The nanobody covers a surface made mostly of β-strands, along with parts of the neighboring loops, on a DUF3592 domain-containing protein from Bifidobacterium. The binding changes described here come from a computational model, as do the structures, and none has been observed in an experiment.

Target, possibly one domain of the full protein: MFGASRRRTAACWGTIVRNGRLGGSGTISVTVEFQVNGVVFRFEEPLHMKSSAIKIGPIPVGQRWTPVMEHTDVGDAVVVCFDPANPRNAAMRDNVGGITVE

Starting nanobody: QVQLVESGGGLVQAGGSLRLSCAASGSVSSIKYMGWYRQAPGKQRDFLAVIAKRGRTNYADSVKGRFTISRDNAKNTAYLQMNSLKVEDTAVYYCAAQLNPYTPNFYWGQGTQVTVSS

A model of the two together, with the target as the first chain:
Amino acid sequence: MFGASRRRTAACWGTIVRNGRLGGSGTISVTVEFQVNGVVFRFEEPLHMKSSAIKIGPIPVGQRWTPVMEHTDVGDAVVVCFDPANPRNAAMRDNVGGITVE
Amino acid sequence: QVQLVESGGGLVQAGGSLRLSCAASGSVSSIKYMGWYRQAPGKQRDFLAVIAKRGRTNYADSVKGRFTISRDNAKNTAYLQMNSLKVEDTAVYYCAAQLNPYTPNFYWGQGTQVTVSS
Repeated sequence: MFGASRRRTAACWGTIVRNGRLGGSGTISVTVEFQVNGVVFRFEEPLHMKSSAIKIGPIPVGQRWTPVMEHTDVGDAVVVCFDPANPRNAAMRDNVGGITVE
Repeated sequence: QVQLVESGGGLVQAGGSLRLSCAASGSVSSIKYMGWYRQAPGKQRDFLAVIAKRGRTNYADSVKGRFTISRDNAKNTAYLQMNSLKVEDTAVYYCAAQLNPYTPNFYWGQGTQVTVSS
């Protein structure tokens, strides 16, 4: 969303209330709940991922994808950035980037 | 029902330190998160720090390295250690608690004033 992140000038803590999984072991998305002035908001956010090779000796045999964020379990607290005029416009602060270019 | 009472606010010189406490009472066994916010006159309430029952923490970028949240589960009390205080840290500091992430059970204390002078 071009421009939407610039409006997210407020922050609060939120809680992961559900995660989505790939193959039963890998988390690929989370649902986050937070409150503004007693009103509950909820959003789903795909996790930004990083990859590394899976190797047997020197031979790459696949790719491992892990979240950029450290803590993605149900019940984990996360920092939520949101637009105070429209709190449905929200994202997790630490779910950014992917491969760090610099 | 949870009640939160902040203490430890007051007047402190810039560069100094202050420790805030937030004692929880009532249905305290169900508190999953405790945290701190602050609000200066004419500004929106700012998130500072949160701590989980098991001790995991998150901080706002503006206070990282200067403020430390901690928790004593036996006393149902959260603490905010504030070091290297600046005049711009002057605000009312609010304790908050969340019981269950699946329901809107978010509780606030009444606030404690922190005033940082030169």

Numbering is sequential along each chain and follows no antibody scheme. At the start, the target's Trp13 is surrounded by binder Tyr33, Tyr37, Phe47, Val50, Ala96, Gln98 and Phe106. CDR2 lies against the target's His71, Asp76, Ala77 and Val79, while binder Asp61 forms a salt bridge with target Arg93. Each trial mutates the template, meaning the best design so far, and is compared with it.

Trial 1, Y59I in CDR2, is predicted to destabilize the complex. Binder Tyr59 hydrogen-bonds to target Arg93 through its backbone, and with isoleucine the model cannot place the nanobody reliably. Since isoleucine has the same backbone atoms, the tyrosine ring may be what holds this segment in position.

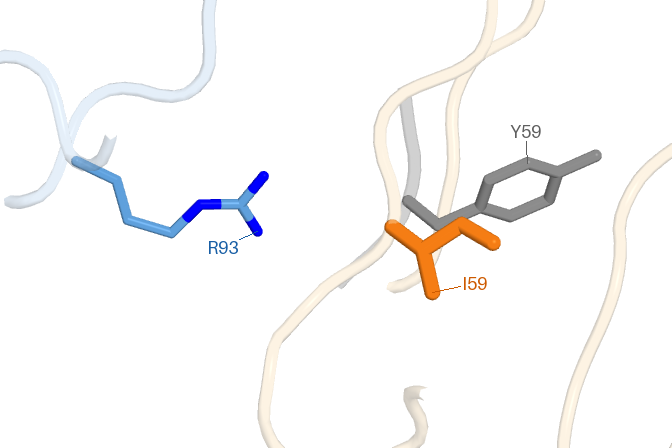
Y59I beside target Arg93, with the old side chain gray, the new one orange and target residues blue. These views use one predicted model apiece and draw its polar contacts as dashes; the text follows the consensus of the predictions, so the two can differ.

In trial 2, G35W in CDR1 is predicted to destabilize the complex. Binder Gly35 only grazes target Trp13, and the mutant has no dependable binding mode. A bulky indole probably fills space that the target's own tryptophan needs.

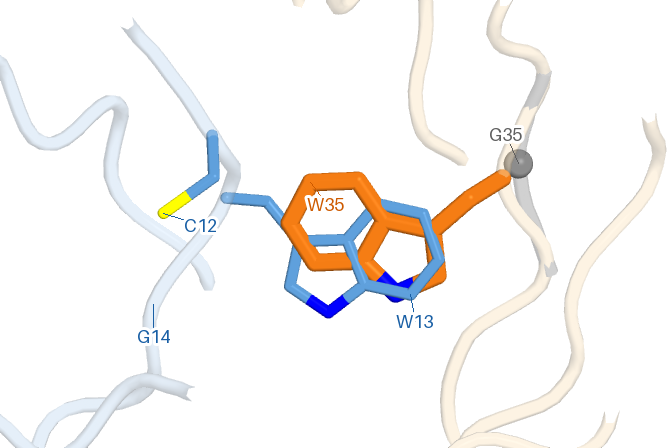
G35W laid onto the template's pose, with target Cys12, Trp13 and Gly14.

Destabilization is also predicted for A97E, the CDR3 mutation of trial 3. Binder Ala97 has no steady contact with the target, so contacts do not explain why the mutant's placement becomes uncertain. The side chain may face the nanobody's core, where a charge would be costly.

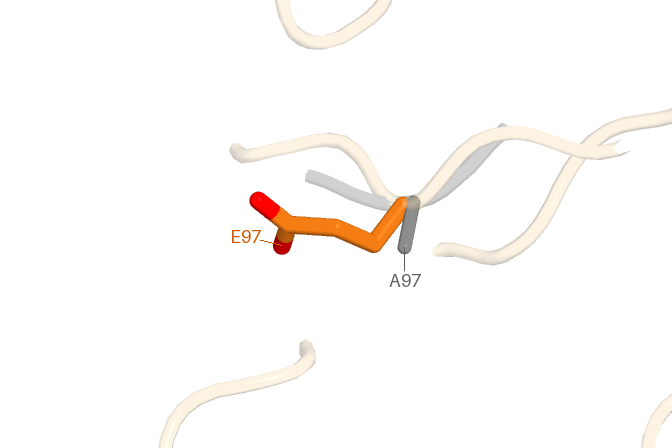
A97E laid onto the template's pose, with no target residue close enough to draw.

Trial 4 makes A97Y, which is predicted to destabilize the complex and leaves its geometry unresolved. Tyrosine is uncharged but, like glutamate, larger than alanine. Limited room at the base of CDR3 would account for both results.

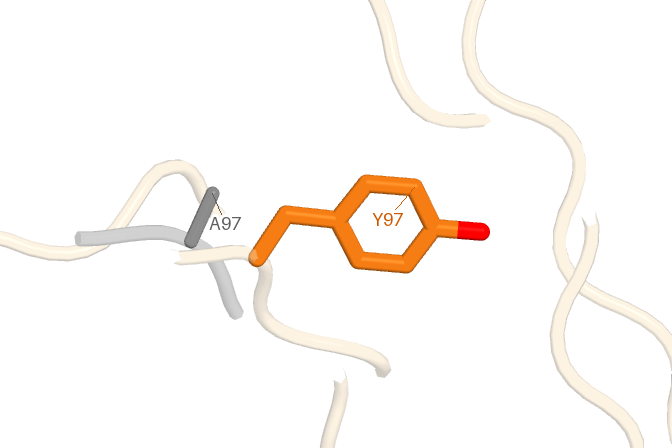
A97Y, with no target residue near enough to be shown.

With A96V in trial 5, the complex is predicted to be less stable. The methyl group of binder Ala96, in CDR3, rests against target Trp13, whereas the valine mutant cannot be positioned with confidence. Valine is hydrophobic too, so the likely trouble is extra bulk beside the indole.

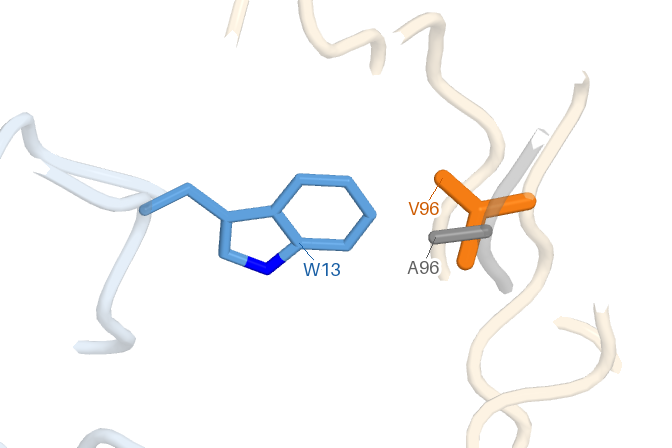
A96V next to target Trp13.

Trial 6, Q98S in CDR3, is expected to destabilize the complex. Binder Gln98 hydrogen-bonds to target Trp13, and no clear arrangement emerges with serine. Its hydroxyl can form hydrogen bonds, but probably sits on too short a side chain to make this one.

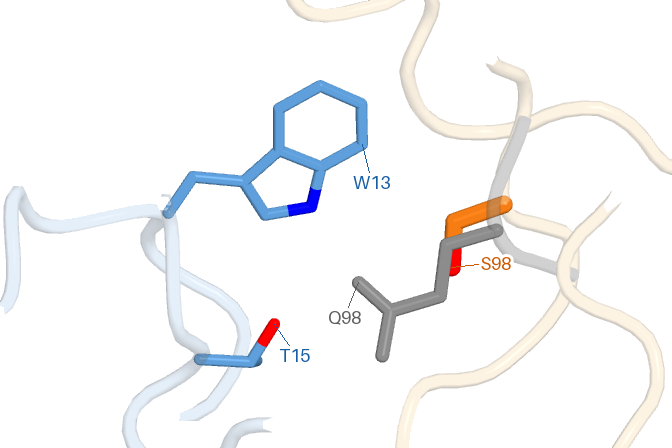
Q98S with target Trp13 and Thr15.

For G35A, trial 7, the prediction is a destabilized complex. The light touch of binder Gly35 on target Trp13 again gives way to an uncertain placement. Apparently even a methyl group is too much here, whether it crowds the indole or strains the nanobody. The template is still the starting design.

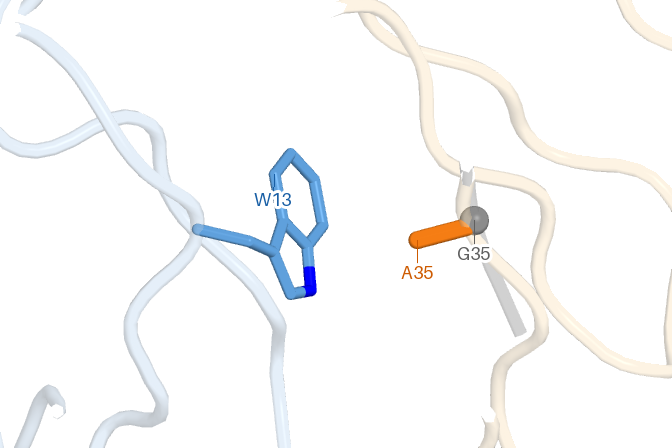
G35A next to target Trp13.

In trial 8, P104M in CDR3 is predicted to stabilize the complex. Binder Pro104 leans on target Val40, while methionine lies along target Glu33, Phe34 and Gln35 and makes a backbone hydrogen bond to Gln35. A longer, flexible side chain and a backbone freed from the proline ring plausibly both help it fit this strand. Elsewhere, binder Gln44 meets target Pro84 and binder Pro101 meets target Gly75, while binder Tyr33 and Tyr102 leave target Thr15 and Val17, respectively. P104M joins the template.

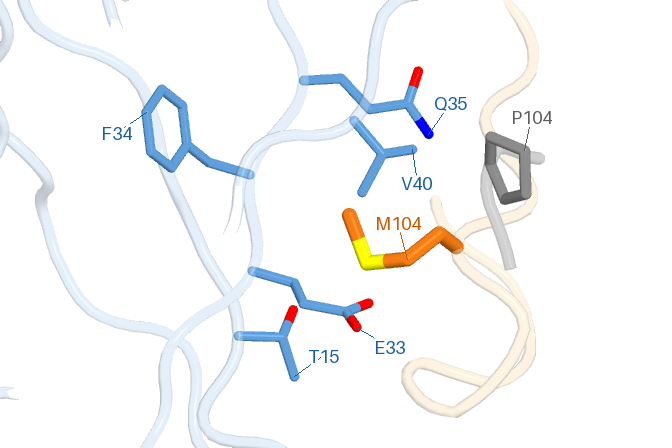
P104M among target Thr15, Glu33, Phe34, Gln35 and Val40.

Trial 9, R56L in CDR2, is predicted to destabilize the complex strongly. In the template, binder Arg56 lies against target His71 and hydrogen-bonds to the backbone of target Ala77. The leucine mutant finds no trustworthy fit, perhaps because leucine is shorter and has no side-chain donor for that bond.

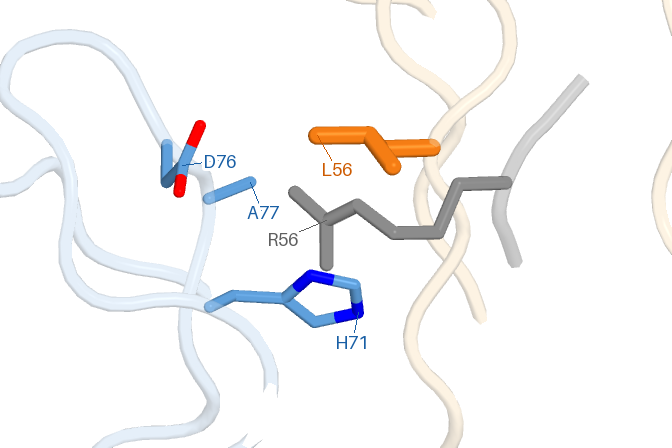
R56L near target His71, Asp76 and Ala77.

N58R, in CDR2, is trial 10, and a large destabilization is predicted. Binder Asn58 touches target Val79 and hydrogen-bonds to target Arg93, but with arginine the binding mode is undetermined. A long, positive side chain probably suits neither the hydrophobic valine nor the like charge of the target's arginine.

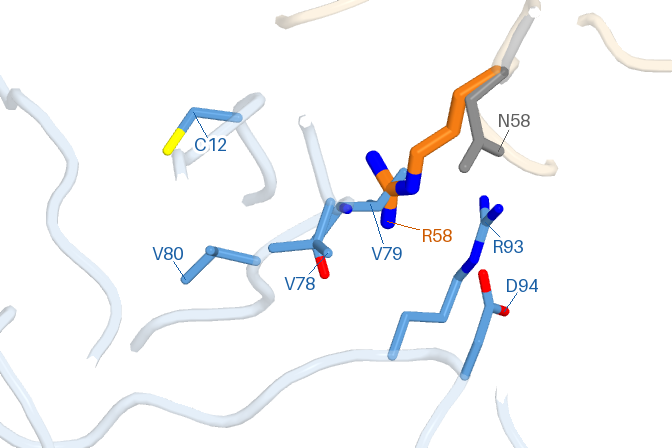
N58R laid onto the template's pose, with target Cys12, Val78, Val79, Val80, Arg93 and Asp94.

Trial 11 makes N58Y and is predicted to leave the complex much less stable. The model offers no reliable arrangement to replace the asparagine's contacts with target Val79 and Arg93. Tyrosine brings no charge, which suggests that size or shape also matters here.

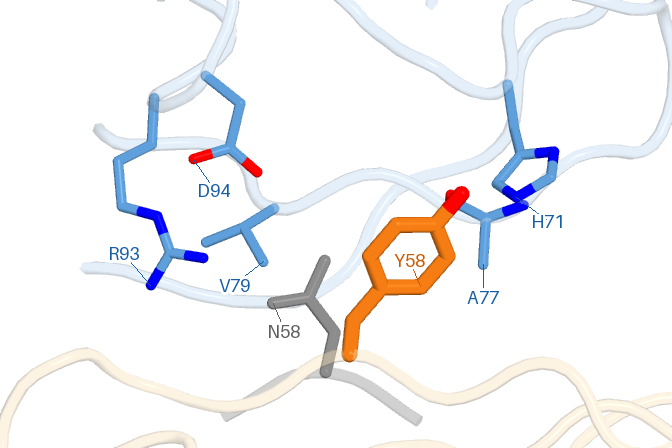
N58Y with target His71, Ala77, Val79, Arg93 and Asp94.

In trial 12, Y59R is predicted to destabilize the complex markedly. As with isoleucine, the nanobody's placement becomes doubtful, although arginine could in principle keep the backbone bond to target Arg93. Both results fit a supporting role for the tyrosine ring, and the added positive charge may be a further burden.

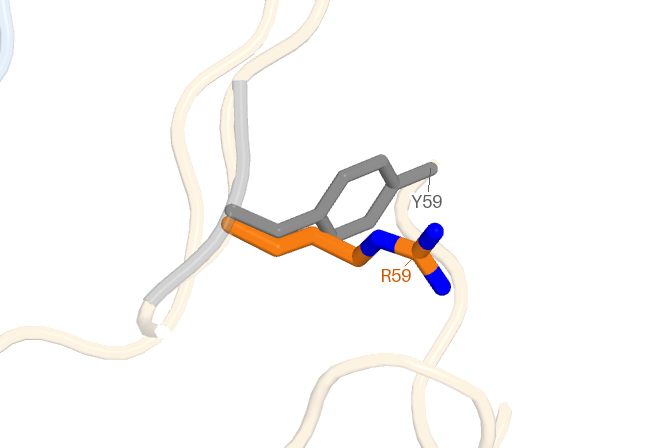
Y59R, with no target residue within drawing range.

A large destabilization is the prediction for trial 13, F106P in CDR3. Binder Phe106 sits against target Trp13, and the proline mutant yields no convincing complex. Besides removing the aromatic ring, proline restricts the backbone and lacks an amide hydrogen, so it may distort the end of the loop.

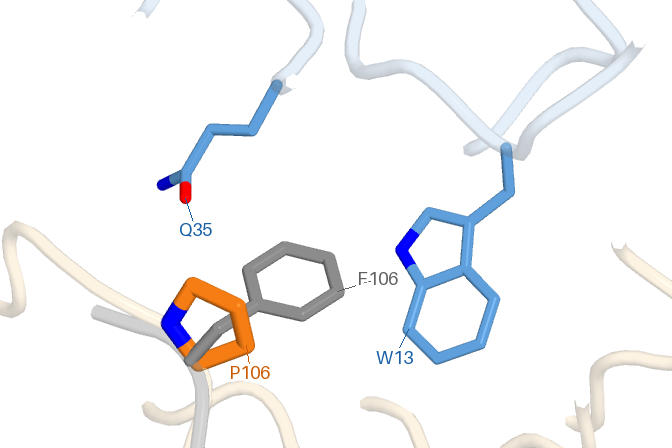
F106P laid onto the template's pose, with target Trp13 and Gln35.

Trial 14, N58L, is predicted to stabilize the complex strongly. Leucine gives up the asparagine's hydrogen bond to target Arg93 and extends its contact from target Val79 to Ala77 and Val78 as well. This hydrophobic stretch seems to suit a medium-sized aliphatic side chain, where arginine and tyrosine may be too large. The gain comes despite lost contacts of binder Gln44, Phe47 and Met104 with target Pro84, Val79 and Gln35, respectively. The template now carries P104M and N58L.

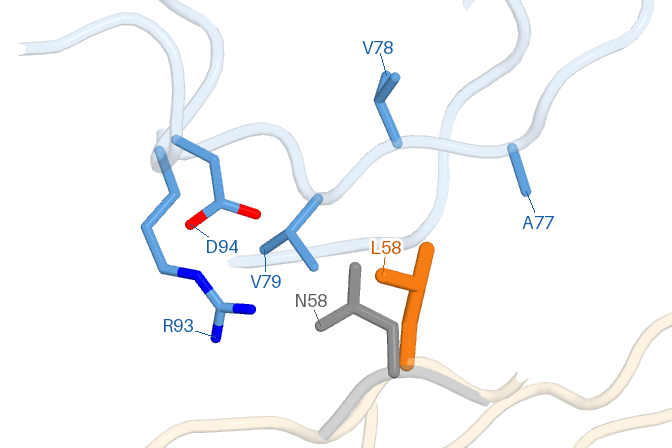
N58L with target Ala77, Val78, Val79, Arg93 and Asp94.

With F106Q in trial 15, the complex is predicted to become more stable. The phenylalanine's contact with target Trp13 is reduced to a glancing one, with glutamine just brushing Trp13 and target Gln35. Meanwhile binder Tyr33, Tyr37 and Phe47 gain contacts with target Thr15, Cys12 and Ala11, respectively. Removing the ring may let the target settle more closely against the framework, which would point to the backbone as proline's problem here. F106Q is carried forward.

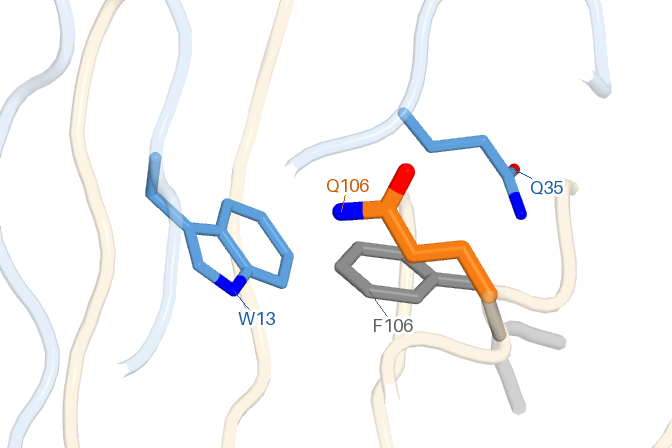
F106Q beside target Trp13 and Gln35.

Trial 16, Y102D in CDR3, is predicted to destabilize the complex. Binder Tyr102 covers target Val74 and Gly75, whereas aspartate ends up near the like charge of target Glu33. Repulsion and lost packing probably both contribute. Binder Lys32 gains a hydrogen bond to the backbone of target Gly75, and binder Thr103 engages target Glu33 and Gln35. However, binder Tyr33 and Pro101 lose their hold on target Thr15, and binder Met104 leaves target Gly14.

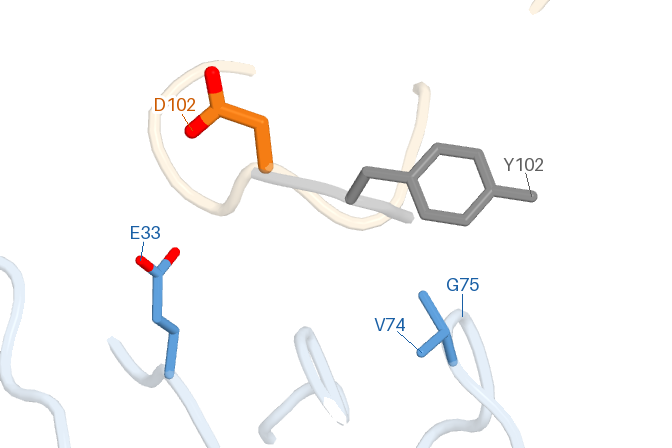
Y102D with target Glu33, Val74 and Gly75.

In trial 17, A96E is predicted to destabilize the complex severely. Glutamate keeps the alanine's contact with target Trp13 and adds a hydrogen bond to it, and binder Gln98 and Pro101 gain packing against target Trp13 and Thr15. Yet binder Tyr37 loses its contact with target Cys12 and its hydrogen bond to the Trp13 backbone, and binder Tyr33 leaves target Thr15. As with valine, extra bulk seems to disturb the fit, here probably with the added cost of burying a charge.

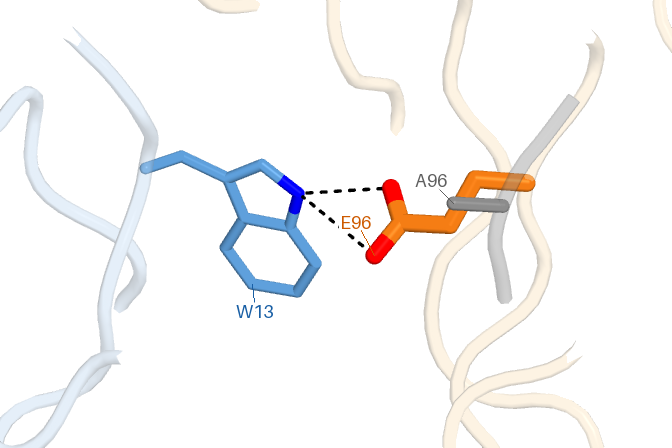
A96E against target Trp13.

The best design combines N58L, P104M and F106Q. It is predicted to form a much more stable complex than the starting nanobody, and its interface is modelled with confidence.

Final nanobody: QVQLVESGGGLVQAGGSLRLSCAASGSVSSIKYMGWYRQAPGKQRDFLAVIAKRGRTLYADSVKGRFTISRDNAKNTAYLQMNSLKVEDTAVYYCAAQLNPYTMNQYWGQGTQVTVSS

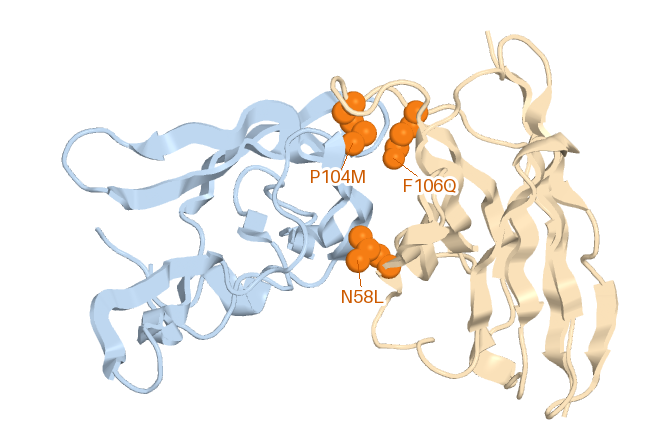
The final complex, with the target pale blue, the binder pale orange and the side chains that differ from the start as orange spheres.

The predictions favor a binder that encloses target Trp13 without crowding it. Binder Tyr33, Tyr37, Phe47 and Val50 supply aromatic and aliphatic walls, Gly35 and Ala96 stay small, and Gln98 has the reach to hydrogen-bond to target Trp13 and Thr15. At binder position 106, glutamine is preferred to phenylalanine.

Around that center, the predictions favor leucine at binder position 58 for the target's Ala77 to Val79 stretch, methionine at 104 for the target's Glu33 to Gln35 strand, and tyrosine at 102 over target Val74 and Gly75. Binder Arg56 anchors target His71 and the Ala77 backbone, while binder Asp61 and the backbone of Tyr59 hold target Arg93.

They disfavor larger side chains at binder positions 35, 96 and 97, arginine or tyrosine at 58, proline at 106, and a negative charge at 102, near target Glu33. The replacements tried for binder Arg56, Tyr59 and Gln98 are all predicted to destabilize the complex, so these residues are best kept.